Designing a minibinder for ZapA

The target was cell division protein ZapA from Eubacteriales.

Target sequence: MSEEETYKATVRIYGEPYTIKGAVPPEHMQAVAALVDERMEQISRKAPHLSISKVAVLASFHLAHDLMKIQEDYDDLIKLLEDSHASKITNP

Starting binder sequence: PLSPEERFLRRIAANFRRLLEFLRRIDEDDGDEDDEEDAREGIQLALEFVLSVVPYVRWRRRKRSS

Predicted structure:
């Protein structure tokens, strides 16, 4: 219980520090922040008139979608490989 | 009691709702302009939302690999 909520990290978004806490190790929190920062920069370049708050929200939607889609694709790939193994006769 | 998956999804949904409420508020106030507090709140909410997704993805991977 305590370890699930006790990790803390200071991360930087657009050069400003944010203190976040979470159930994942600090290295993962730093990686998430870096992805958010990078995606915000990409969105700002394509839409330079959007406010920072809207850029942050859009970045989070893109990342959440990618994370969940990658997991779905991984699940689909594993299922395909399991089915191929079960029905594959010509290789082994 | 809630299943582990339902607990994860409820947390993700709660954070998503906070983002939507935030967007509605800032959009009604002055359109495309931010003050410093709105920018910080938006970034904080964005970080919290993505961080709520990560444990769910990890939990699903462990469940499948058993």
């Amino acid at each position: 219980m305590s370890e699930e909520e006790t990790y803390k990290a200071t991360v930087r978004i657009y050069g400003e520090p944010y203190t976040i806490k979470g159930a994942v190790p600090p290295e993962h929190m730093q990686a998430v922040a870096a992805l958010v920062d990078e995606r915000m920069e990409q969105i700002s370049r394509k839409a330079p008139h959007l406010s920072i708050s809207k850029v942050a929200v859009l970045a989070s939607f893109h990342l959440a979608h990618d994370l969940m889609k990658i997991q779905e694709d991984y699940d689909d790939l594993i299922k395909l490989l399991e089915d191929s193994h079960a029905s594959k006769i010509t290789n082994p | 009691p809630l299943s582990p998956e339902e607990r994860f999804l409820r947390r993700i949904a709660a954070n998503f709702r906070r983002l939507l409420e935030f967007l509605r508020r800032i959009d009604e106030d002055d359109g495309d302009e931010d003050d410093e507090e709105d920018a910080r709140e938006g970034i904080q909410l964005a970080l919290e939302f993505v961080l709520s997704v990560v444990p769910y993805v990890r939990w699903r991977r462990r469940k499948r690999s058993s």

Every structure and outcome described here was predicted by a model, and none was measured in an experiment.

1. The R40E+R64M variant's predicted engagement with the target faded sharply, so the starting design remained the baseline. Binder R40 had rested against target Y18, while binder R64 had formed a salt bridge with target D75. The variant could not be placed reliably. Methionine cannot make that bridge, but either substitution in the binder's second helix could have caused the loss.

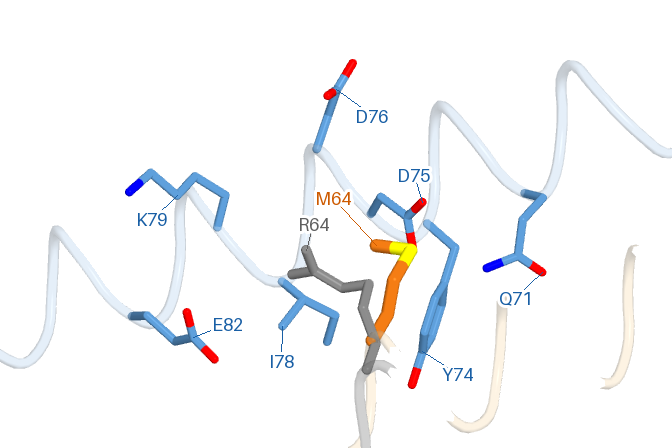
R64M laid onto the baseline pose near target Y74, D75 and I78, with the old side chain gray, the new one orange and target residues blue. These views use one predicted model apiece and draw its polar contacts as dashes; some don't hold up in repeat predictions, and the text doesn't count them.

2. The F16I+F49Q variant's affinity was estimated to be far lower than the baseline's. Binder F16 and F49, on the first and second helices respectively, had both met target F61, and F49 had also reached target S60 and A64. No convincing complex emerged. Exchanging the rings for a smaller side chain and a polar one plausibly left this largely nonpolar patch poorly covered.

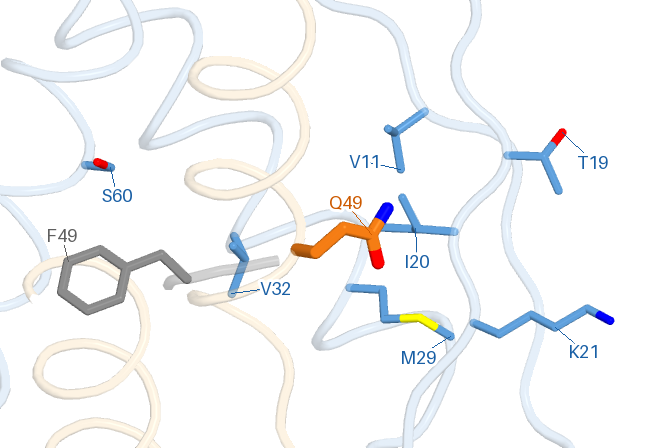
F49Q laid onto the baseline pose, with target I20, M29, V32 and S60.

3. The L23V+I26F variant's predicted affinity decreased steeply. In the binder's first helix, L23 had grazed target K54 and V57, and I26 had leaned on target K54. A bulky ring might have crowded the lysine, and valine favors helices less than leucine does, but there was no dependable pose to support either explanation.

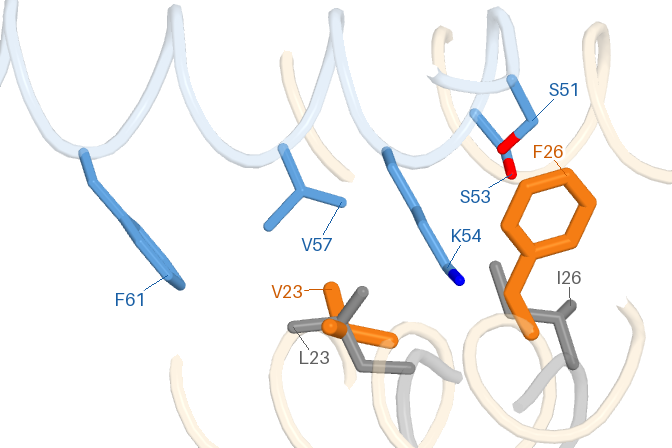
L23V+I26F overlaid on the baseline pose near target K54, V57 and F61.

4. The modelled verdict on L19W+R58H was greatly reduced binding. Binder L19 had touched target F61, and binder R58 had lain against target H28 and hydrogen-bonded to it. The new side chains could not be located with confidence. Tryptophan may have been too large for its space, although the shorter reach of histidine could also have mattered.

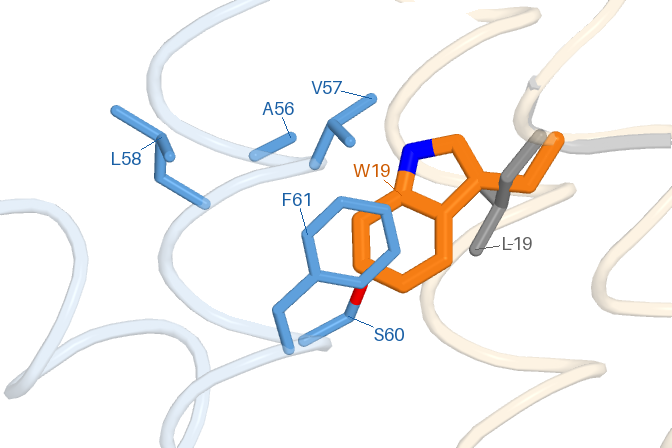
L19W overlaid on the baseline pose beside target V57, S60 and F61.

5. The F49M+Y56F variant's computed engagement fell far below the baseline's. Binder F49 had covered target S60, F61 and A64, while binder Y56 had met target M68. Both replacements were hydrophobic and fairly conservative, yet no reliable binding arrangement was found. The old contacts did not explain so large a drop.

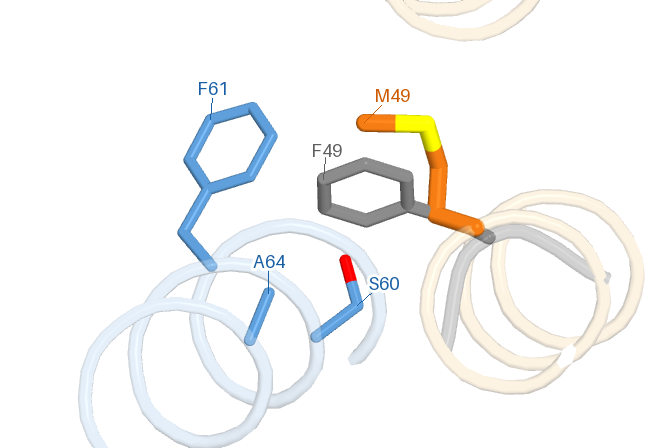
F49M laid onto the baseline pose near target S60, F61 and A64.

6. The A39Q+R40F variant's affinity was estimated to be lower than the baseline's. The new side chains kept their predecessors' partners, target I52 and Y18 respectively. Elsewhere, packing was lost between binder D34 and target S53, and between binder R64 and target D75. The substitutions may have shifted how the binder sat, with costs beyond their immediate neighbors.

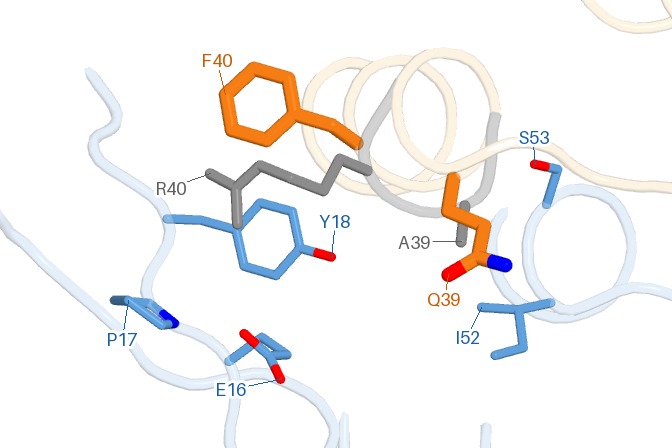
A39Q+R40F with target P17, Y18, I52 and S53.

7. The I43V+R58W variant's predicted affinity was roughly maintained, and the baseline was kept. Valine at binder position 43 retained target I13 and Y18, lost M40 and I52, and picked up A56. Binder W58 still lay against target H28, without arginine's hydrogen bond. Both sites appeared to have some latitude, though opposing effects could have cancelled out.

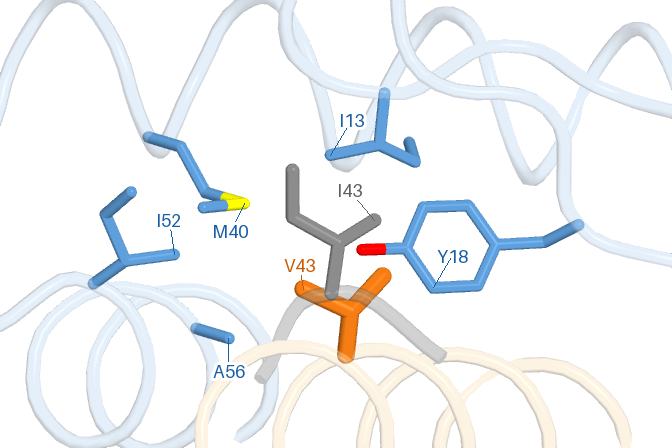
I43V among target I13, Y18, M40, I52 and A56.

8. The verdict on D34K+A46L was much weaker predicted binding. From the binder's loop, D34 had hydrogen-bonded to target S53 and to the backbone of I52 and S53. Binder A46 had sat against target A56. The variant's placement was uncertain, leaving both substitutions suspect: a lysine side chain cannot accept hydrogen bonds as aspartate does, and leucine needs much more room than alanine.

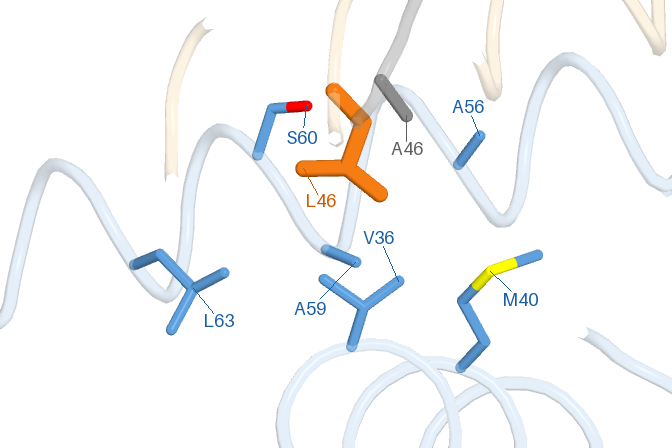
A46L near target M40, A56, A59 and S60.

9. The Q44F+F49L variant's modelled engagement weakened drastically. Binder Q44 had only brushed Y18, T19 and I20 on a target strand, whereas binder F49 had packed against target S60, F61 and A64. Without a trustworthy pose, the effect of adding a ring beside the strand could not be separated from that of removing one beside the target helix.

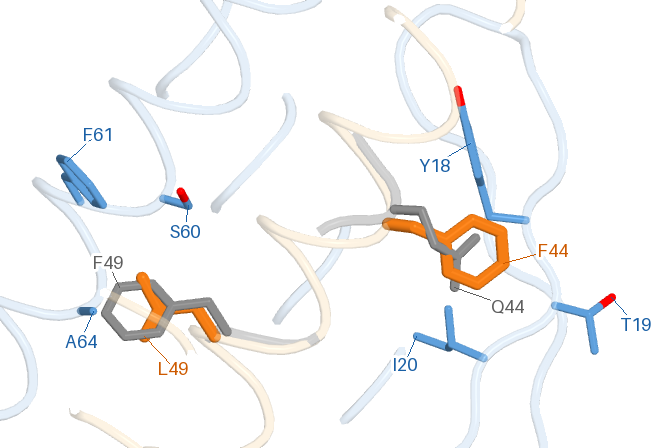
Q44F+F49L with target Y18, T19, I20, S60, F61 and A64.

10. The F49E+R61H variant's affinity was estimated to be far below the baseline's. Binder R61 had made only glancing contact with target Q71, so suspicion fell more on position 49. Glutamate there would bring a charge to target F61 and A64, where shedding water would be costly. This remained an inference, as the variant had no well-defined pose.

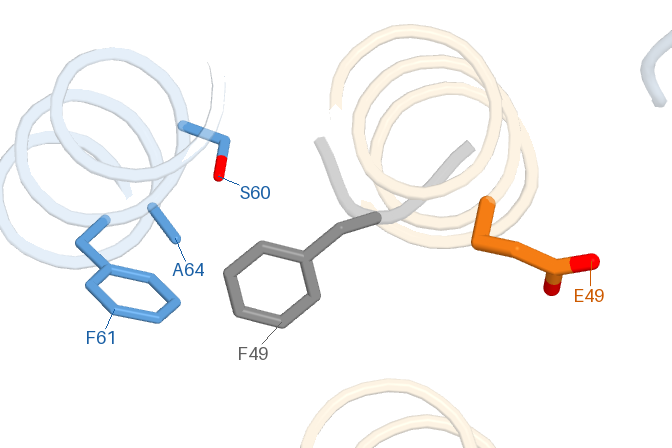
F49E overlaid on the baseline pose beside target S60, F61 and A64.

11. The D27S+D32L variant's computed affinity held about steady, and neither substitution was adopted. In the binder's loop, D27's salt bridge to target K54 gave way to a faint serine contact. Binder D32 had skimmed target H49 and S51, while leucine found no consistent partner. The salt bridge thus seemed dispensable, as charge pairs exposed to water often are.

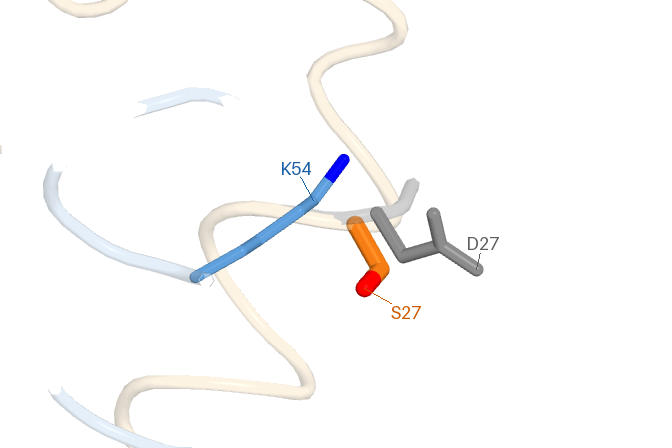
D27S beside target K54.

12. The verdict on L19A+D32G was improved predicted binding, and the variant became the baseline. Binder A19 still met target F61, and G32 only grazed target S51 and K54. New packing joined binder L20 to target F61, binder I43 to target A56, and binder V53 to target A64, while binder R64 stopped packing against target D75. A smaller side chain or a more flexible loop may have let the helices settle more snugly, but neither was tested alone.

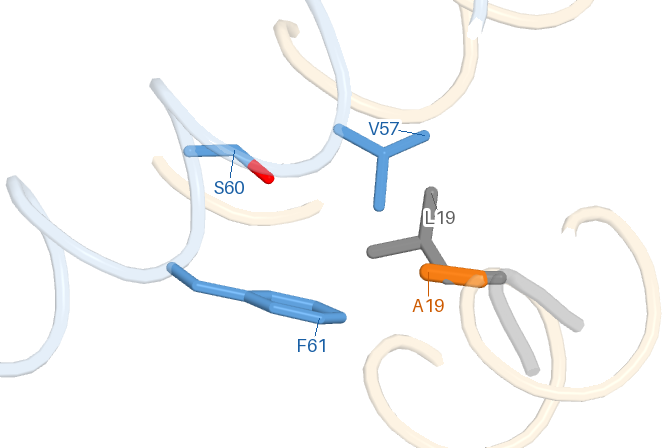
L19A with target V57, S60 and F61.

13. The R40L+L51A variant's predicted engagement dropped far below that of the new baseline. Binder R40 had packed against target Y18 and hydrogen-bonded to the backbone of P17, and binder L51 had nestled among target I20, M29 and V32. No clear pose remained. Leucine's side chain cannot donate that bond and alanine fills less space, so both may have contributed.

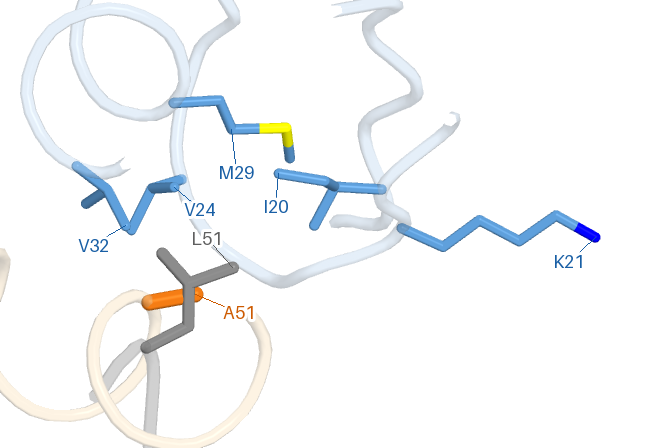
L51A near target I20, V24, M29 and V32.

14. The L47Q+V57F variant's affinity was estimated to be much lower than the baseline's. Binder L47 had occupied a hydrophobic pocket lined by target V11, I13, Y18, I20, A33 and V36, while binder V57 had touched target Q71. Putting a polar amide in that pocket seemed the likelier problem, though the variant could not be positioned well enough to tell.

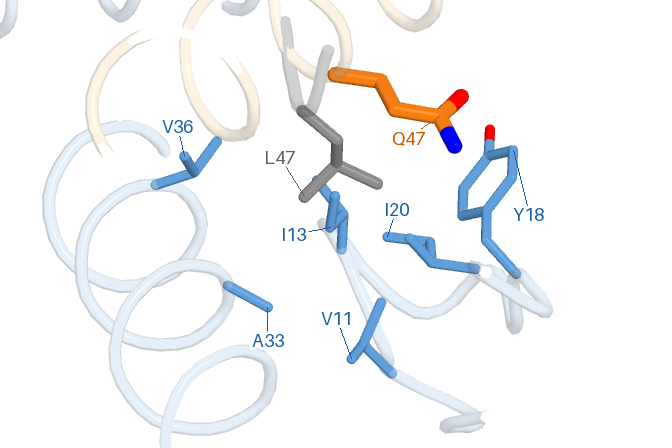
L47Q among target V11, I13, Y18, I20, A33 and V36.

15. The D38H+R40V variant's modelled affinity decreased greatly. Binder D38 had scarcely reached target S53, whereas binder R40 had engaged target P17 and Y18. The new contacts were unresolved. Every variant lacking R40 had now fared worse, suggesting that its length and hydrogen bonding suited this strand, although a second substitution had always accompanied its removal.

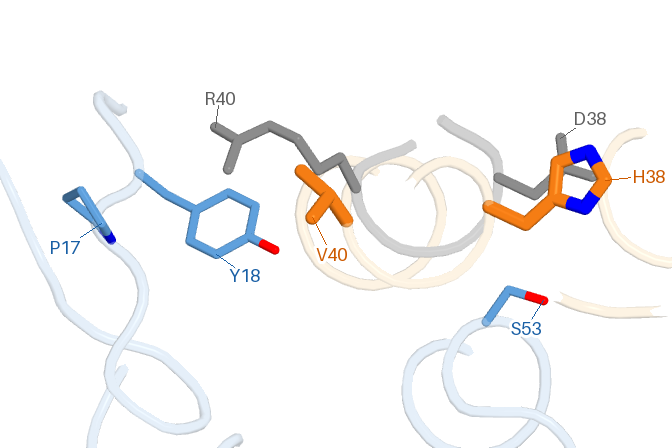
D38H+R40V laid onto the baseline pose near target P17, Y18 and S53.

16. The computed verdict on F49L+R64Q was improved binding, and both substitutions joined the baseline. Binder L49 kept target S60 and F61 but let go of A64, which binder F16 picked up. Binder R64 had rested on target I78, while Q64 only brushed target D75 and I78. F49L had fared badly in trial 9, so its outcome apparently depended on context: Q44F may have done that damage, or L19A+D32G may since have made leucine a better fit.

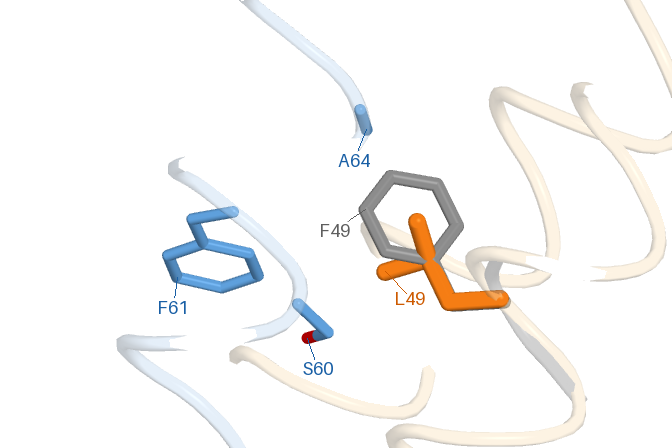
F49L beside target S60, F61 and A64.

17. The A39T+P55A variant's predicted engagement intensified, and both substitutions were kept. Binder T39 retained the contact with target I52, and position 55 switched from target V24 to A23. Binder L51 gained target V24, and binder R58 gained target P25. Proline disrupts helical hydrogen bonding, so removing it may have helped the second helix lie along this target loop, though threonine could have shared the credit.

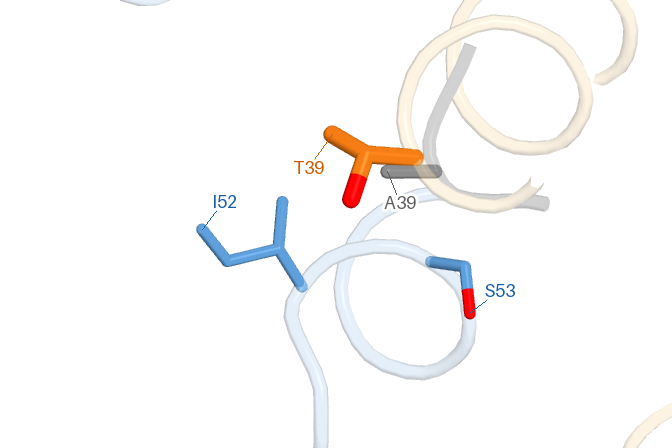
A39T beside target I52 and S53.

The best design carried L19A+D32G+A39T+F49L+P55A+R64Q. Its interface was modelled with confidence, and it was predicted to bind far better than the starting design.

Final binder sequence: PLSPEERFLRRIAANFRRALEFLRRIDEDDGGEDDEEDTREGIQLALELVLSVVAYVRWRRRKQSS

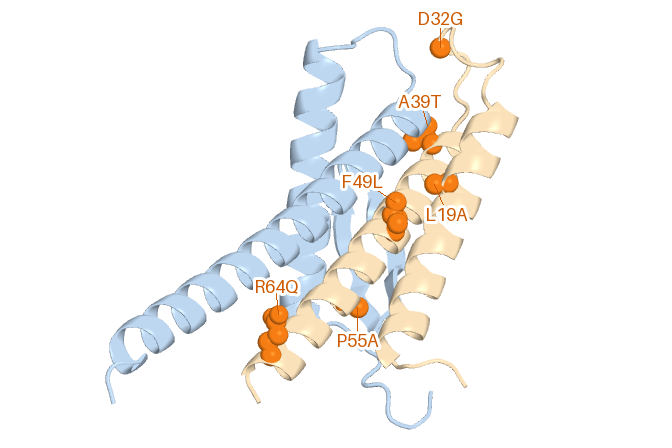
The final complex, with the target pale blue, the binder pale orange and side chains that differ from the start as orange spheres.

The predictions favored a binder whose second helix presented a hydrophobic face to ZapA. Binder I43, L47, V50 and L51 covered the nonpolar surface formed by the target's strands and helices, with small A46 against target A56. Around target F61, the preferred combination was the binder's aromatic F16, small A19 and aliphatic L20, L23 and L49. Glycine at loop position 32, threonine at 39 and alanine in place of proline at 55 also accompanied predicted gains.

Polar contacts bordered this core. In the final model, binder D34 hydrogen-bonded to target S53, and binder R40 and Q44 to the backbone of target P17 and T19 respectively. Binder R60, R61 and Q64 made polar contacts around target Q71 and D75, whereas the original salt bridges from binder positions 27 and 64 appeared optional.

Because substitutions always came in pairs, lessons about single positions remained inferences. Within that limit, the predictions favored keeping binder D34 and R40, and avoiding polar or charged side chains at 47 and 49, extra bulk at 19, 26, 44 and 46, and a side chain as small as alanine at 51.